# Mutating a minibinder against MazG

An arginine stands beside a largely hydrophobic stretch of helices on the target, bacterial MazG nucleotide pyrophosphohydrolase. A three-helix, 68-residue minibinder is modelled against this site. All structures and effects on binding here are computed, not measured.

Target sequence: MAQLPEKPTLSDLQSYVAAVCQERGWTKDSPSEKFVLFIEEVGELAKAMRNAAGLYEEKAKQRDIDLEEEFADVLSYILDLANTFNIDLEKAFRAKEQVNETRVWE

Starting binder: GEEDERLEEALGKAAPDVKELAREDPPASRILKDILRALLEALPDTEDTRVIKEVLRRIIRVMEEVLQ

Structure prediction before any mutation:
């Protein structure tokens, strides 16, 4: 039973996605195939963001749920890609944030 | 190759919604662009990532051309 802590770190999320991928057996998806799926999901996220901005208020709750699901899906693909290329997302984010602090202040 | 063709097809499917988002809701488009740029910058510069990074640059450029 792959489990997430109640307040997972980025490392916890990367480990969880890796464990889920291992539970399914090995995968034959190459890095390029994973990226194809990610790009398709980016399109779906863009579509969900457009729908959330739409004027059809009677479906607003469903559009909010769809948007949340697409963000989760895109995040899952980013975590999987990071694992595929052996990237520690927390360290990458921290290193980038320190660069931005000296130039842009973040 | 076949992988390059699949990447081009995926880009072609995603690009219309990405373009329209940038046109209709620039703030939301900037959020999406920032996500994609973060991934682009996190990926190492290797032969294994070369085409992936090129595709990321292209979708970001599509957004930037509209956001201009």
């Amino acid at each position: 039973m792959a489990q997430l802590p109640e307040k997972p770190t980025l490392s916890d999320l990367q480990s969880y996605v890796a464990a889920v991928c291992q539970e399914r057996g090995w995968t034959k998806d190459s890095p390029s195939e994973k990226f194809v799926l990610f790009i398709e999901e980016v399109g779906e996220l863009a579509k969900a963001m457009r729908n959330a901005a739409g004027l059809y208020e009677e479906k607003a709750k469903q559009r909010d749920i769809d948007l949340e699901e697409e963000f989760a899906d895109v995040l899952s693909y980013i975590l999987d890609l990071a694992n595929t290329f052996n990237i520690d997302l927390e360290k990458a984010f921290r290193a980038k944030e320190q660069v931005n602090e000296t130039r842009v202040w973040e | 190759g076949e992988e390059d063709e699949r990447l081009e097809e995926a880009l072609g499917k995603a690009a219309p919604d990405v373009k329209e988002l940038a046109r209709e809701d620039p703030p939301a488009s900037r959020i999406l662009k920032d996500i994609l740029r973060a991934l682009l910058e996190a990926l190492p510069d290797t032969e294994d990532t070369r085409v992936i990074k090129e595709v990321l640059r292209r979708i970001i450029r599509v957004m930037e051309e509209v956001l201009q």

Each candidate mutates the incumbent, the best binder so far.

## p.Ala10Gln + p.Ile52Met

Q: Does this pair make the binder stickier to the target?

A: Yes, it is predicted to be stickier, and both mutations carry forward. In helix 1, binder position 10 trades target Ile39 for Glu40. In helix 3, flexible Met52 keeps isoleucine's contacts with target Phe35 and Phe85 and adds Pro31. Binder Arg6 loses its salt bridge to target Glu33. Either mutation could drive the gain.

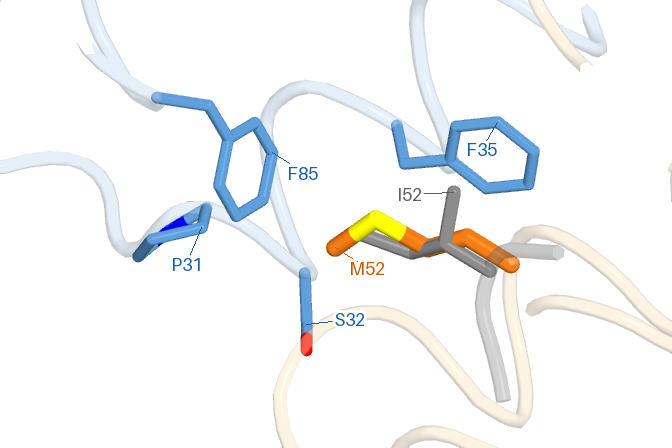
p.Ile52Met (old side chain gray, new orange) beside target Pro31, Ser32, Phe35 and Phe85 (blue). The close-ups each come from a single predicted structure, whose polar contacts are dashed; some don't hold up in repeat predictions, and the text doesn't count them.

## p.Thr49Trp + p.Met52Leu

Q: Is this candidate a downgrade from the incumbent?

A: Yes, a large predicted downgrade. Binder Thr49 and Met52 both rest against target Phe85, where tryptophan may be too bulky, but the candidate cannot be placed reliably enough to tell.

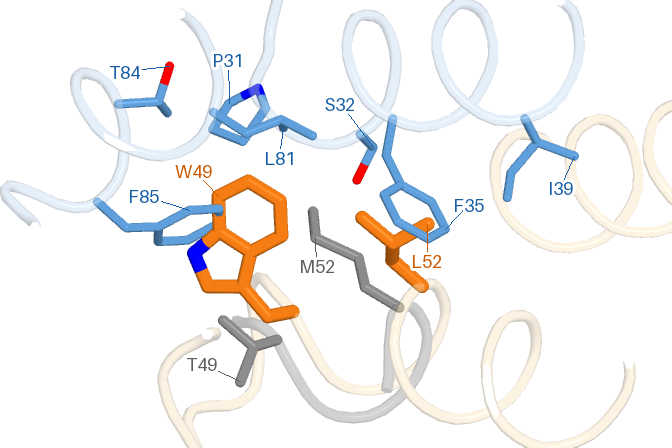
p.Thr49Trp + p.Met52Leu laid onto the incumbent's pose, near target Pro31, Phe35 and Phe85.

## p.Leu7Ile + p.Ile35Phe

Q: Following these mutations, how does binding compare with the incumbent's?

A: It is predicted to be far worse, with no dependable bound arrangement. Binder Leu7 lies against target Phe35 and Val36, while binder Ile35 grazes target Phe71, Val74 and Ile78. Altered branching or a rigid ring might spoil the fit.

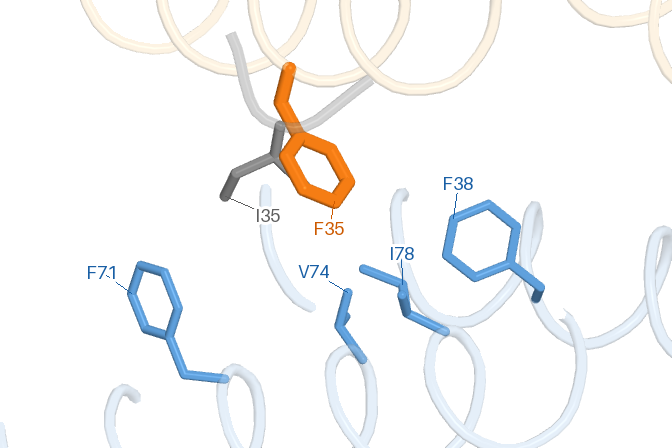
p.Ile35Phe with target Phe38, Phe71, Val74 and Ile78.

## p.Glu3Ala + p.Glu24Arg

Q: Can I order this candidate without worrying about losing binding?

A: No, predicted binding drops. In helix 1, binder position 3 loses its hydrogen bond to target Ser32. Binder Arg24 touches target Arg50 but, being positive, cannot keep glutamate's salt bridge. Either loss could matter.

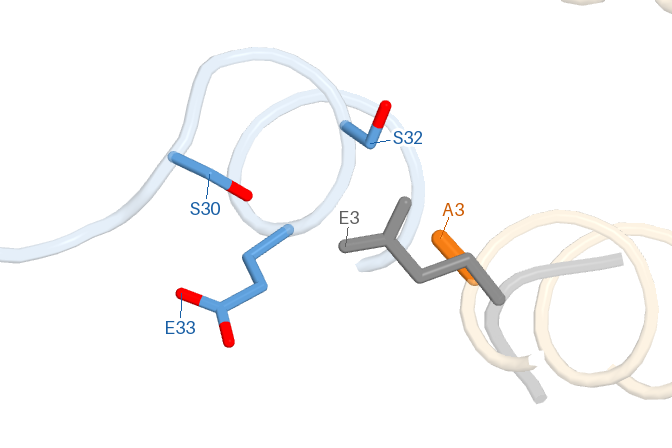
p.Glu3Ala with target Ser30, Ser32 and Glu33.

## p.Glu24Lys + p.Pro44Lys

Q: Do these lysines make the binder stickier?

A: No, it is predicted to be far less sticky. Binder Lys24 puts a like charge beside target Arg50, replacing a salt bridge. Loop residue Lys44 gives up proline's packing against target Phe85 and Ile87, and binder Glu41 loses its bridge to target Lys96. Repulsion and lost packing may both contribute.

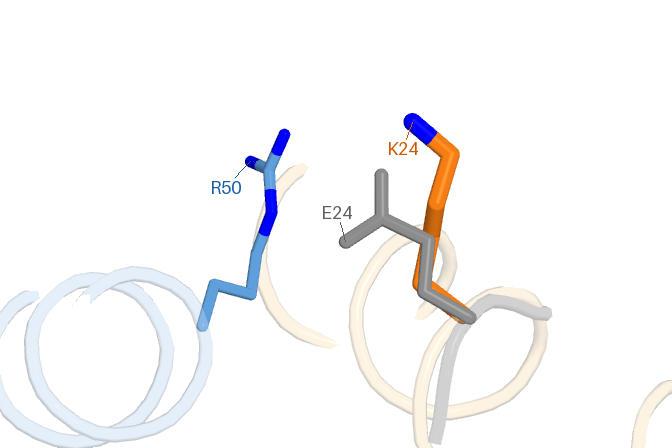
p.Glu24Lys beside target Arg50.

## p.Asp17Glu + p.Leu39Phe

Q: Should this pair be considered a downgrade?

A: No, it is a predicted upgrade and becomes the incumbent. Binder Glu17 keeps aspartate's salt bridge to target Arg50, with less packing. In helix 2, Phe39 retains leucine's contact with target Phe38 and also reaches Ile78 and Leu81. The ring plausibly fills hydrophobic space, though neither mutation is tested alone.

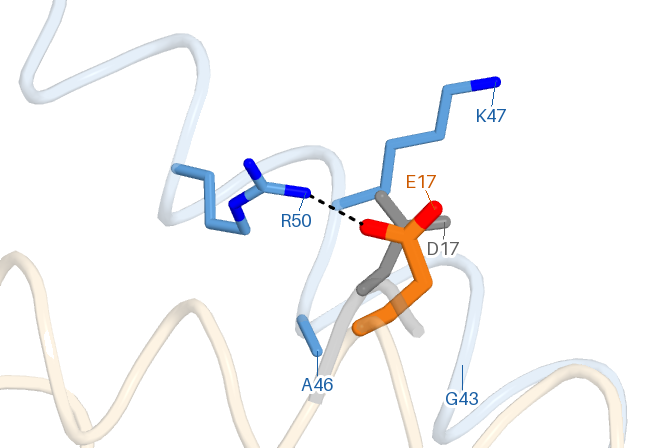
p.Asp17Glu with target Gly43, Ala46, Lys47 and Arg50.

## p.Ala38Phe

Q: How does binding compare after this mutation?

A: It is predicted to be better, and the mutation carries forward. Alanine at this helix 2 position has no lasting contact, whereas phenylalanine meets target Leu89, Ala92 and Phe93. Burying that nonpolar patch probably explains the gain.

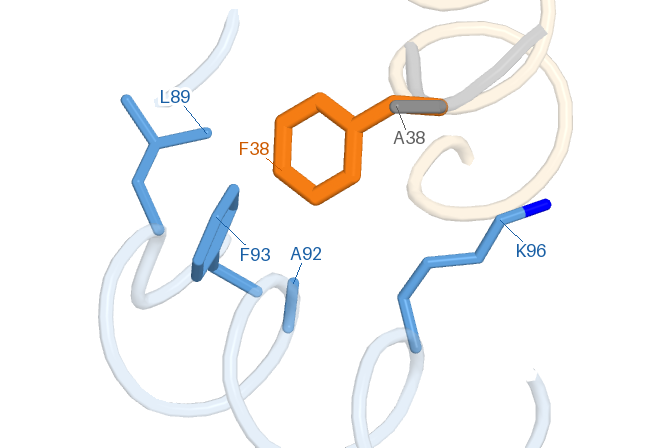
p.Ala38Phe with target Leu89, Ala92, Phe93 and Lys96.

## p.Glu17Trp + p.Asp48Arg

Q: Can I order this pair and expect to keep binding?

A: No, predicted binding falls sharply, and the binder's placement becomes uncertain. Tryptophan cannot reproduce binder Glu17's salt bridge to target Arg50, while binder Arg48 reverses a charge near target Phe85. Their effects cannot be separated.

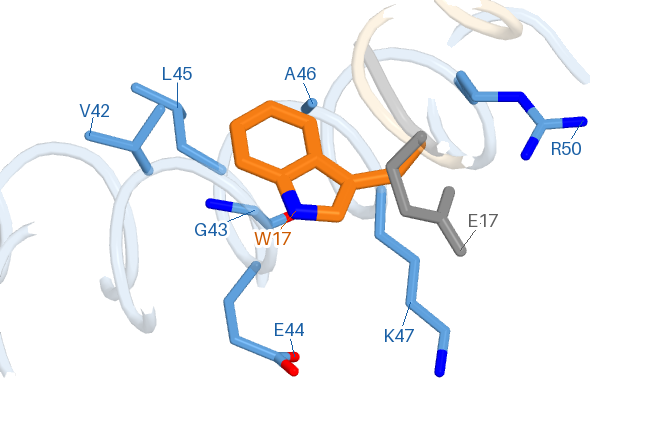
p.Glu17Trp laid onto the incumbent's pose, near target Gly43, Ala46, Lys47 and Arg50.

## p.Glu3Pro

Q: Does proline make the binder stickier?

A: No, it is modelled as about equally sticky. Binder position 3 loosens its contact with target Ser32 but sheds a like charge near target Glu33, so the effects may cancel. The incumbent stays.

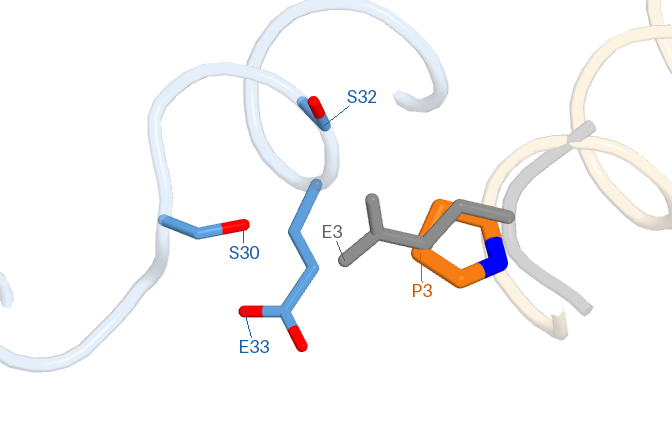
p.Glu3Pro with target Ser30, Ser32 and Glu33.

## p.Glu5Ala + p.Ile35Met

Q: Is this candidate a downgrade?

A: No, it is a predicted lateral move and is not kept. Binder position 5 stays off the interface. Binder Met35 settles against target Val74 and Ile78, where isoleucine only skims the surface, but binder Leu32 loses target Met49.

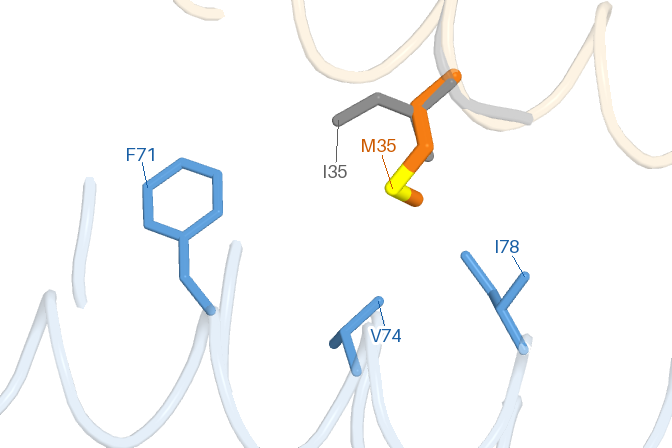
p.Ile35Met with target Phe71, Val74 and Ile78.

## p.Ala28Gly

Q: How does this candidate compare with the incumbent?

A: It is predicted to bind comparably, so the incumbent remains. Either residue in helix 2 only brushes target Met49, suggesting that alanine's methyl group contributes little.

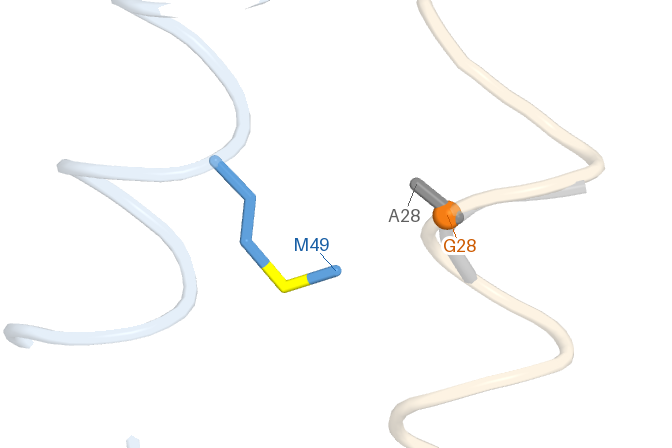
p.Ala28Gly beside target Met49.

## p.Arg37Glu

Q: Can I order this charge reversal without losing binding?

A: Yes, predicted binding holds steady, though the mutation is not adopted. Neither side chain at this helix 2 position consistently touches the target.

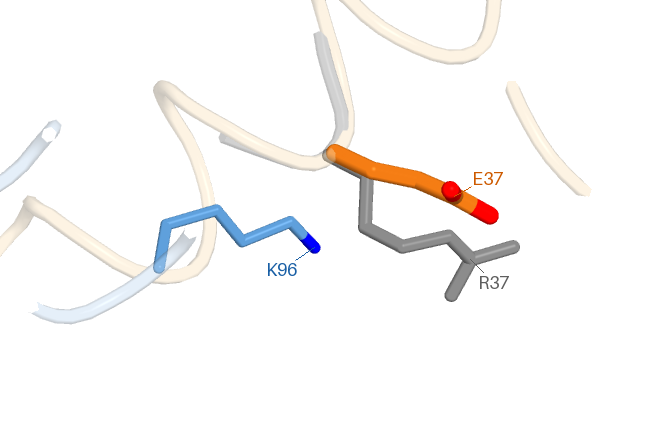
p.Arg37Glu with target Lys96.

## p.Arg37Glu + p.Asp48Glu

Q: Do these glutamates make the binder stickier?

A: No, predicted stickiness is about equal. Binder Glu37 remains unengaged, while the longer Glu48 makes fuller contact with target Phe85 to no evident benefit. Neither is kept.

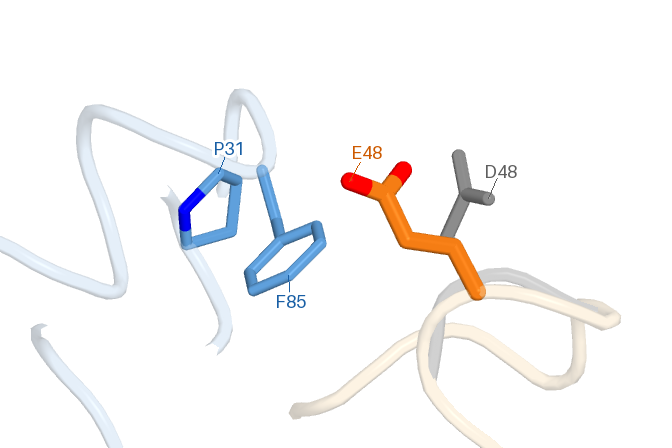
p.Asp48Glu with target Pro31 and Phe85.

## p.Arg6Ala + p.Asp48Glu

Q: Does this pair count as a downgrade?

A: No, the prediction is essentially a lateral move, and the incumbent stays. Binder Ala6 preserves arginine's contact with target Val36, suggesting that length is unnecessary there. Binder Glu48 again meets target Phe85.

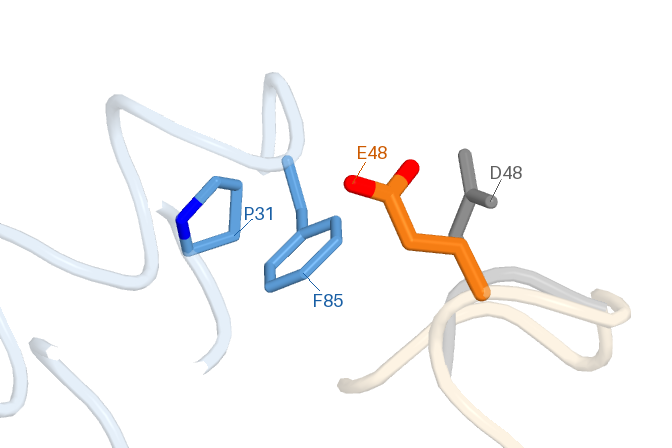
p.Asp48Glu beside target Pro31 and Phe85.

## p.Asp25Asn

Q: Following this loop mutation, how does binding compare?

A: Predicted binding is comparable, and the mutation is set aside. Charged or neutral, binder position 25 hardly reaches target Ala53.

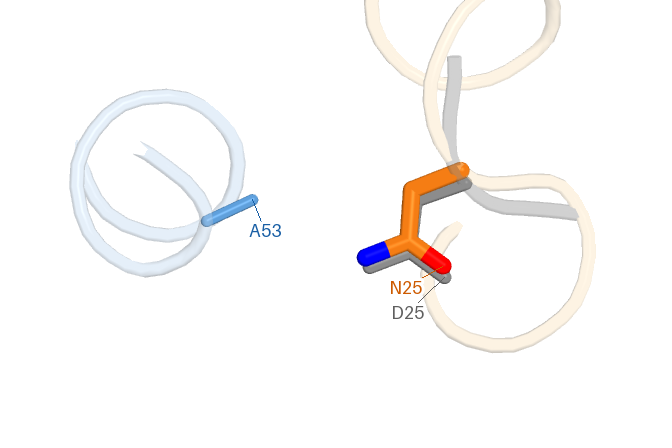
p.Asp25Asn with target Ala53.

## p.Met52Ser

Q: Can I order this mutation without risking binding?

A: No, predicted binding drops steeply. Binder Ser52 still touches target Phe35 but loses Pro31 and Phe85. A small polar side chain apparently cannot cover the hydrophobic patch that methionine spans.

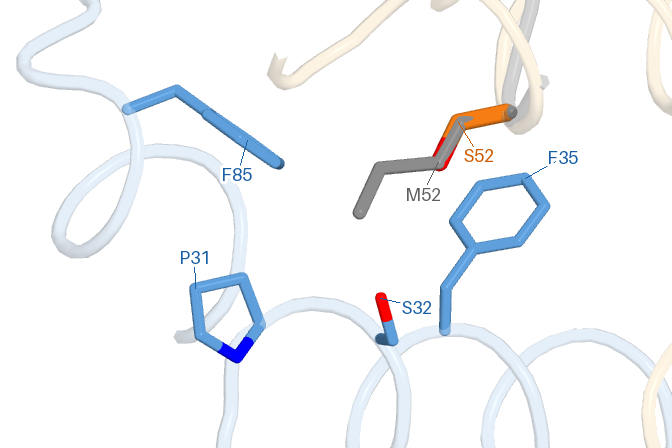
p.Met52Ser with target Pro31, Ser32, Phe35 and Phe85.

## p.Leu21Val + p.Leu36Trp

Q: Does replacing these leucines make the binder stickier?

A: No, it is predicted to be much less sticky, with no trustworthy placement. Binder Leu21 nestles against target Ala46, Met49 and Arg50, and binder Leu36 against target Val42. Valine may fall short, or tryptophan may crowd the interface.

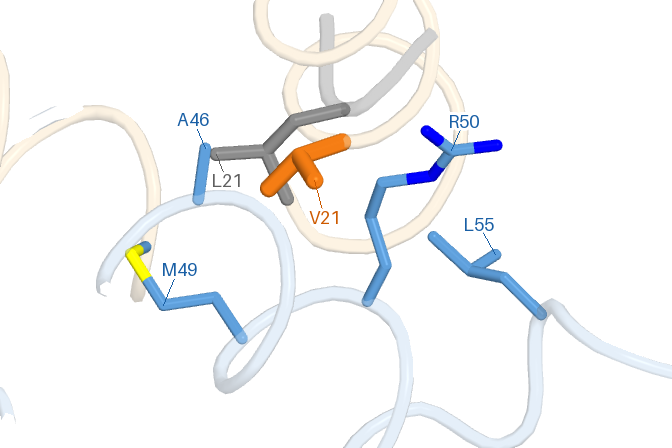
p.Leu21Val with target Ala46, Met49, Arg50 and Leu55.

## p.Asp25Arg + p.Phe38Asp

Q: Is this candidate a downgrade from the incumbent?

A: Yes, a predicted downgrade. Binder Arg25 gains a hydrogen bond to the backbone of target Arg50. Binder Asp38 forms a salt bridge with target Lys96 and keeps Phe93, but loses Leu89 and Ala92. The polar gains may not repay the lost hydrophobic burial.

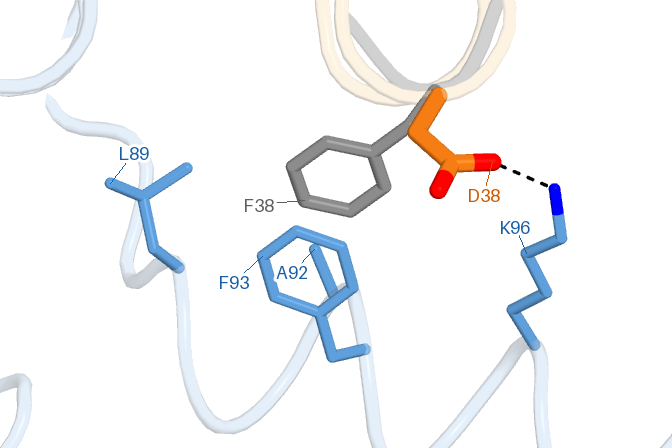
p.Phe38Asp with target Leu89, Ala92, Phe93 and Lys96.

## p.Arg6Ala + p.Arg37Glu

Q: How does binding compare without these arginines?

A: It is predicted to be similar, leaving the incumbent in place. Binder Ala6 still meets target Val36, and binder Glu37 only grazes target Lys96.

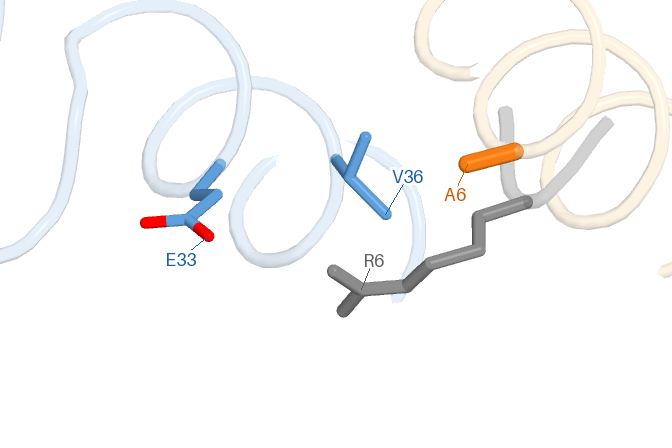
p.Arg6Ala with target Glu33 and Val36.

## What this target wants

The best design carries p.Ala10Gln + p.Asp17Glu + p.Ala38Phe + p.Leu39Phe + p.Ile52Met. It is predicted to bind far better than the start, with a confidently modelled interface.

Final binder: GEEDERLEEQLGKAAPEVKELAREDPPASRILKDILRFFLEALPDTEDTRVMKEVLRRIIRVMEEVLQ

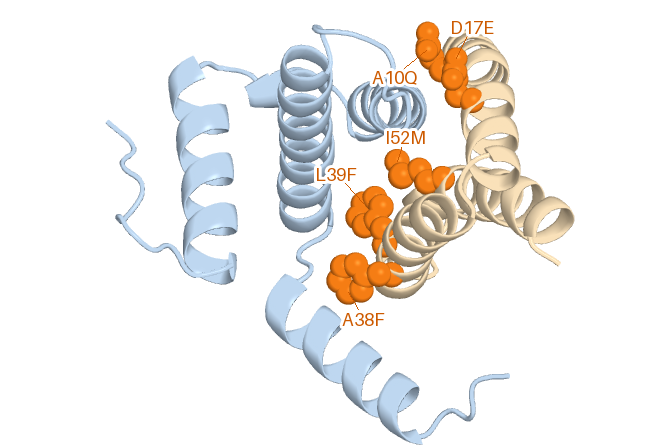
The final complex, with the target pale blue, the binder pale orange and side chains that differ from the start as orange spheres.

The predictions favor broad hydrophobic coverage. The clearest evidence, from single mutations, supports an aromatic ring at binder position 38, against target Leu89, Ala92 and Phe93, and a long nonpolar side chain at binder position 52, against target Pro31, Phe35 and Phe85. Paired mutations suggest keeping binder Gln10, Phe39, Pro44, a small residue at 49 and leucines at 7, 21 and 36, along with acids at 17 and 24 to bridge target Arg50.

The predictions disfavor serine at binder position 52 and, less certainly because they come in pairs, positive charge at 24, aspartate at 38 and tryptophan at 17, 36 or 49. Changes at peripheral binder positions such as 6, 28 and 37 offer little, and an added contact alone does not ensure better predicted binding.